# Minibinder design against a heme-degrading domain-containing protein

The target is a heme-degrading domain-containing protein from the Terrabacteria group.

Target sequence: MNILGGFIMCENLNILKKQEELLQFDHFSNNDAFELGSFMVSYARKHNITIAVSIRLNNGCILFQHCPDGTNLLNQKWMERKFNSVKLMERSSLLSTFTFEHDKDTLETHALSNKDYALCGGGFPIRIKDSQTVIGVIIASNLYHISDHEFIISCLKEYLNCPDAPAFPYTLPE

Starting binder sequence: SAAELVREKAEEVRAANPGMKDHEVLVEAAIRVAGEPLEVDVGRYRATMEREDGIPVVRVERR

All structures and outcomes here come from computed predictions of the interface, not from measurements of affinity.

## The binder's loop and the start of helix 2

The first variant makes the substitution A34W in the starting design, which serves as the baseline. A34 sits in a binder loop against target G5 and I8. By the model, this variant is less likely to bind. It has no reliable placement on the target, and a plausible reason is that the indole ring needs more room than this site offers.

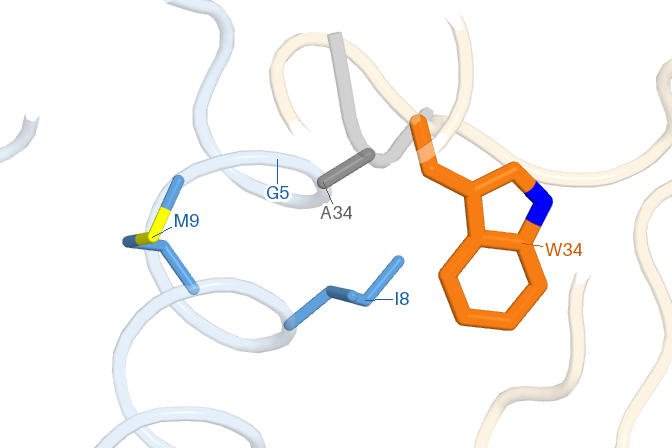
A34W beside target G5, I8 and M9, with the old side chain in gray, the new one in orange and target residues in blue. In every panel, a dashed line is a polar contact in that particular model; the text follows the consensus of the predictions, so the two can differ.

H23E replaces a histidine in binder helix 2 that rests on target P173. The substitution is predicted to destabilize the complex greatly, and no dependable bound arrangement emerges. Losing the packing of a flat ring against proline may be costly in this baseline.

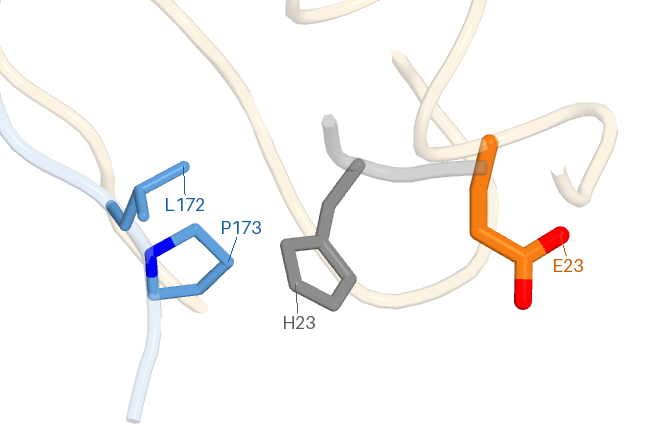
H23E, laid onto the baseline pose, with target L172 and P173.

A34M puts a long, flexible side chain where the binder's loop alanine meets target G5 and I8. Binding becomes far less likely, by the model, and the new contacts are uncertain. Since tryptophan also fares poorly, this site seems unsuited to large hydrophobic groups, whether rigid or flexible.

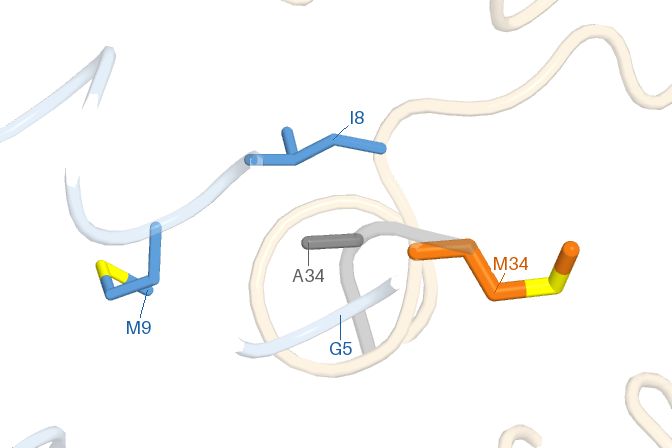
A34M, overlaid on the baseline pose, near target G5, I8 and M9.

## Strand 3 beside target T171

V60W changes a valine in binder strand 3 that pairs backbone to backbone with target T171 and touches P173. A large destabilization of the complex is predicted, with no trustworthy docking. The β-branched valine suits a strand, and a bulky ring could keep the two backbones from approaching closely enough to hydrogen bond.

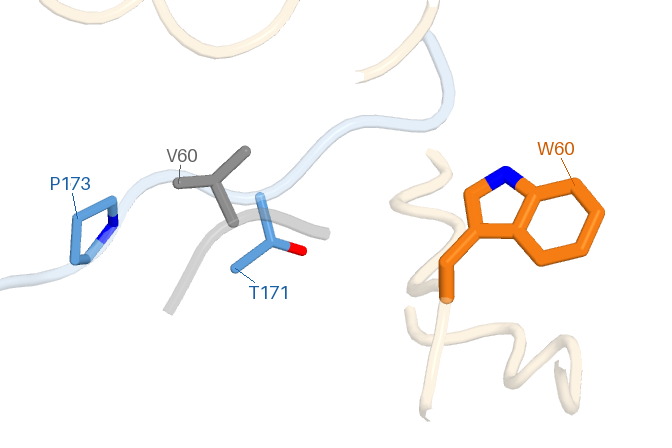
V60W, placed on the baseline pose, with target T171 and P173.

The neighboring binder residue, R59, lies against target T171 and hydrogen bonds to it. With R59Y, the design is much less likely to bind, by the model. Its position on the target is unresolved, but a rigid tyrosine may be unable to reproduce the reach and bonding geometry of arginine.

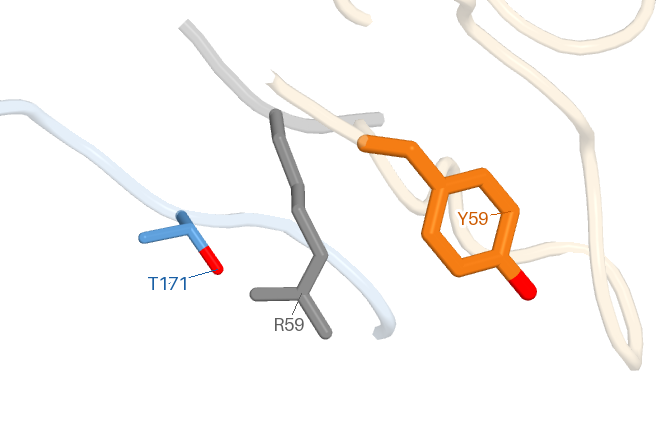
R59Y, laid onto the baseline pose, next to target T171.

## Helix 2 and the adjoining loop

H23K exchanges the binder histidine on target P173 for lysine. This is predicted to destabilize the complex, and the binder again lacks a convincing placement. Side chains of both charges do poorly in the starting design, which points to loss of the ring more than to the sign of the charge.

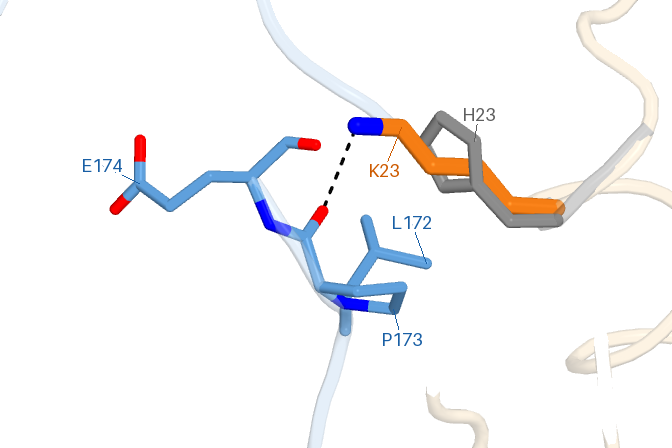
H23K with target L172, P173 and E174.

E24S shortens a glutamate in binder helix 2 that lies along target Y144. The model makes this variant far less likely to bind and gives it no settled pose. Serine probably offers too little length to cover the tyrosine ring, and it is also a weaker helix former.

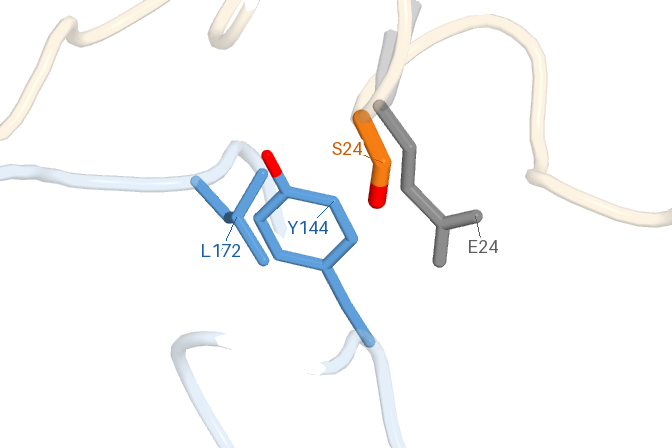
E24S, overlaid on the baseline pose, with target Y144 and L172.

The next variant combines E28D and A34D. In binder helix 2, E28 hydrogen bonds to target Y144 and H145 and leans on H145, while A34 in the loop touches target G5 and I8. Together, the substitutions are predicted to stabilize the complex greatly, and both enter the baseline.

D28 keeps hydrogen bonds to both partners, now rests on Y144, and adds a backbone hydrogen bond with it. Binder M20 also comes into contact with Y144. D34 sits against target G6 and M9 and hydrogen bonds to the backbone of F7, I8 and M9. These three residues begin a helix, where exposed NH groups are natural partners for a carboxylate, so D34 appears to act as a helix cap. Neither substitution is tested alone, so the gain belongs to the pair.

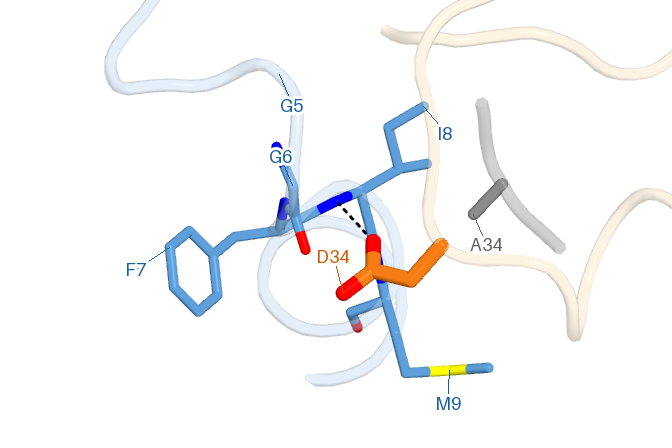
A34D with the target stretch from G5 to M9.

V27L enlarges a residue in binder helix 2 that contacts target Y144, Y170 and L172 in this baseline. The variant is more likely to bind, by the model, and L27 is carried forward. Leucine touches the same residues, while the backbone hydrogen bond between binder D28 and target Y144 disappears, as does the contact of binder I31 with target F168. The contacts alone do not explain the gain, though leucine may fill the hydrophobic patch better and generally suits a helix more than valine does.

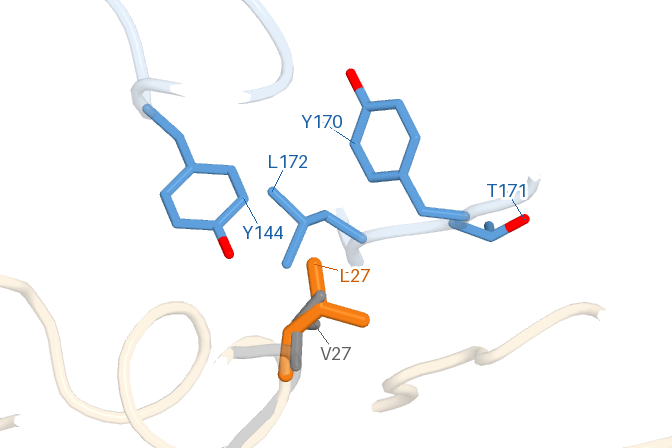
V27L among target Y144, Y170, T171 and L172.

## Along the target's C-terminal loop

V60N puts a polar side chain on the binder strand, where valine pairs with the backbone of target T171 and touches P173. The prediction is a strongly destabilized complex with no well-defined binding mode. Asparagine is less hydrophobic and a poorer strand former. Taken with V60W, this suggests that the position needs a side chain that is both compact and nonpolar.

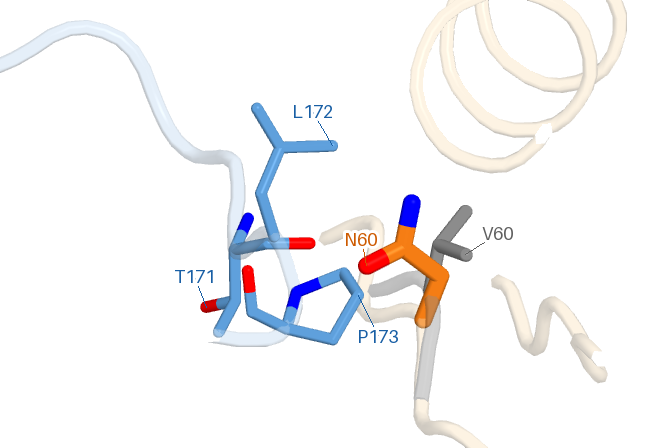
V60N, placed on the baseline pose, with target T171, L172 and P173.

H23E is now made in the baseline carrying L27, D28 and D34, where binder H23 still rests on target P173. By the model, the variant is about as likely to bind as the baseline, so H23 stays. The glutamate lies against target L172 and P173. The same substitution is very damaging in the starting design, so the changes elsewhere may have made the interface less dependent on the histidine ring.

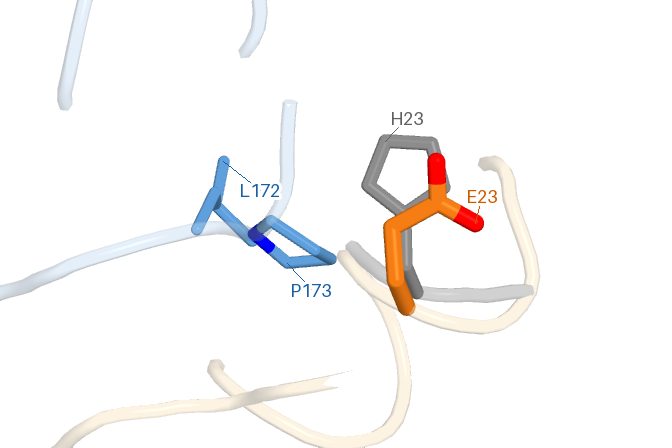
H23E alongside target L172 and P173.

V57R replaces a valine in binder strand 3 that contacts target P169 and Y170. The substitution is predicted to stabilize the complex and joins the baseline. Arginine retains both contacts and adds hydrogen bonds to the backbone of Y170 and to T171. Its aliphatic stem probably stands in for valine, while its guanidinium tip reaches polar groups on the target loop.

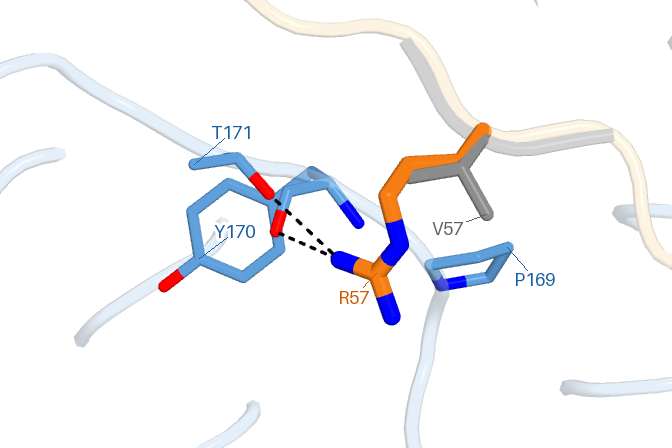
V57R with target P169, Y170 and T171.

## Around target Y144 and P169

D28Y introduces an aromatic ring in binder helix 2, where aspartate rests on target Y144 and hydrogen bonds to it and to H145. By the model, binding is far less likely, and the variant cannot be placed with confidence. Both glutamate and aspartate form hydrogen bonds here, so loss of the carboxylate is a likely cause, perhaps along with crowding.

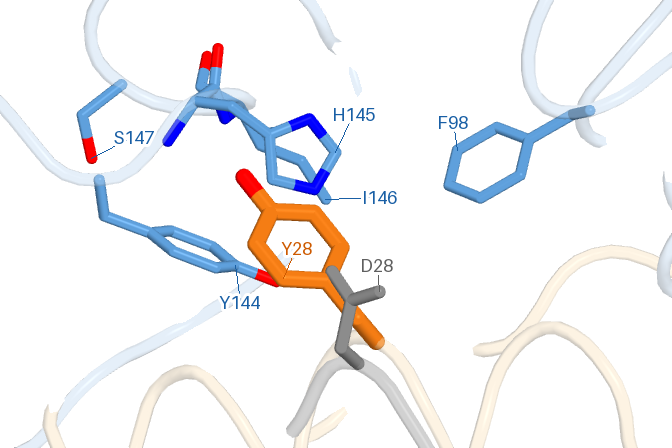
D28Y, laid onto the baseline pose, near target F98, Y144, H145, I146 and S147.

I55L alters the branching of a side chain in binder strand 3 that touches target P169. The predicted stability of the complex is essentially unchanged, and the baseline keeps I55. Leucine contacts target I15 instead, while binder I31 regains target F168 and binder D34 picks up target G5. These gains may roughly offset the lost proline contact.

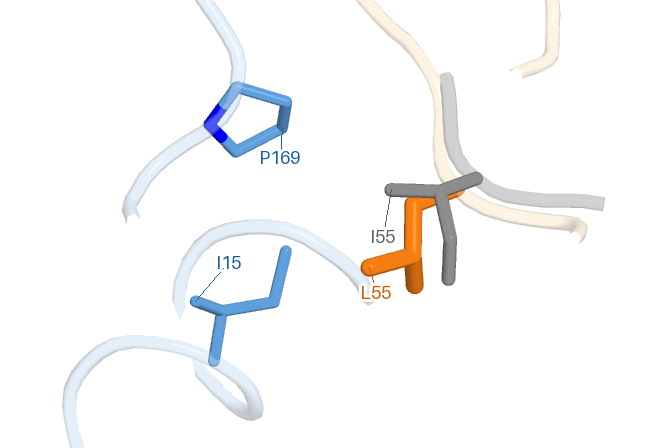
I55L with target I15 and P169.

R57P replaces the binder arginine that lies over target P169 and Y170 and hydrogen bonds to T171 and the Y170 backbone. It is predicted to destabilize the complex severely, leaving no credible docked structure. Proline cannot supply those hydrogen bonds, and its constrained backbone may also distort the strand that pairs with the target.

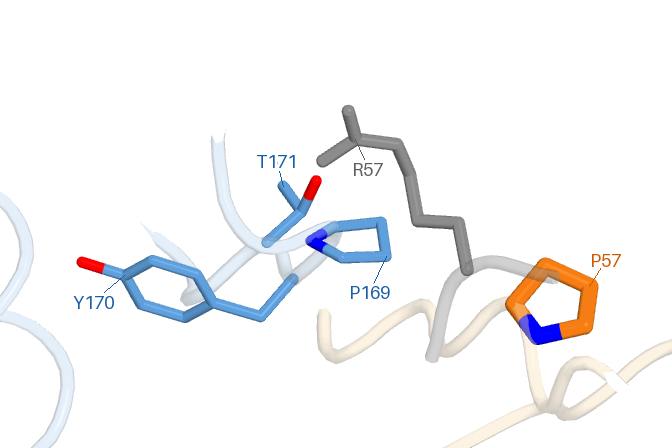
R57P, overlaid on the baseline pose, with target P169, Y170 and T171.

E24D removes one methylene from the binder glutamate that now touches target Y144 and L172. The result is a design much less likely to bind, by the model. D24 retains only Y144, and the pose shifts. Binder M20, H23 and L27 lose their contacts with target Y144, P173 and Y170, respectively. In the new position, binder A15 makes a backbone hydrogen bond to target N114, and binder N17 touches target W78 and bonds to the backbone of L119. Because aspartate keeps the charge and serine also does badly, side-chain length or helix preference probably matters here.

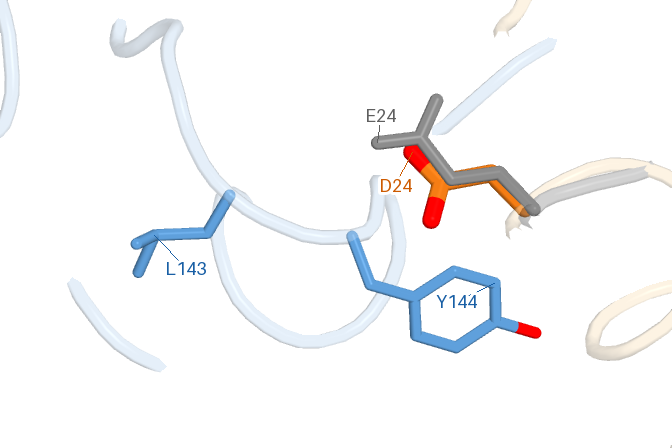
E24D with target L143 and Y144, the old binder laid onto the new pose.

## The whole interface

The best design carries V27L, E28D, A34D and V57R. By the model, it is far more likely to bind than the starting design, and its interface is predicted with confidence.

Final binder sequence: SAAELVREKAEEVRAANPGMKDHEVLLDAAIRVDGEPLEVDVGRYRATMEREDGIPRVRVERR

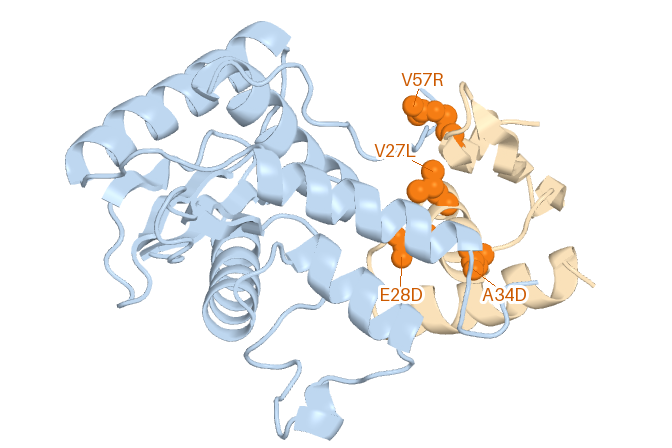
The final complex, with the target in pale blue, the binder in pale orange and side chains that differ from the start as orange spheres.

The predictions favor short acidic side chains at binder positions 28 and 34, supported as a pair. One hydrogen bonds to target Y144 and H145, and the other meets the backbone at the start of the helix at target F7. Around target Y144 and L172, they favor leucine at binder position 27 and a full-length glutamate at 24.

Along the target's C-terminal loop, the favored binder has a strand whose V58 and V60 pair with the backbone of target T171. Arginines at 57 and 59 supply both packing and hydrogen bonds, and the compact valine at 60 rests on target P173. Position 55 accepts isoleucine or leucine. Histidine is the safer choice at 23, since glutamate is tolerated only in an improved baseline. Salt bridges from binder K9 and R32 to target E101, and from binder R51 to target E11, persist in the model but are not tested.

The predictions argue against large hydrophobic residues at binder position 34, tyrosine at 28 or 59, shorter side chains at 24, lysine at 23, proline at 57, and a bulky or polar replacement at 60.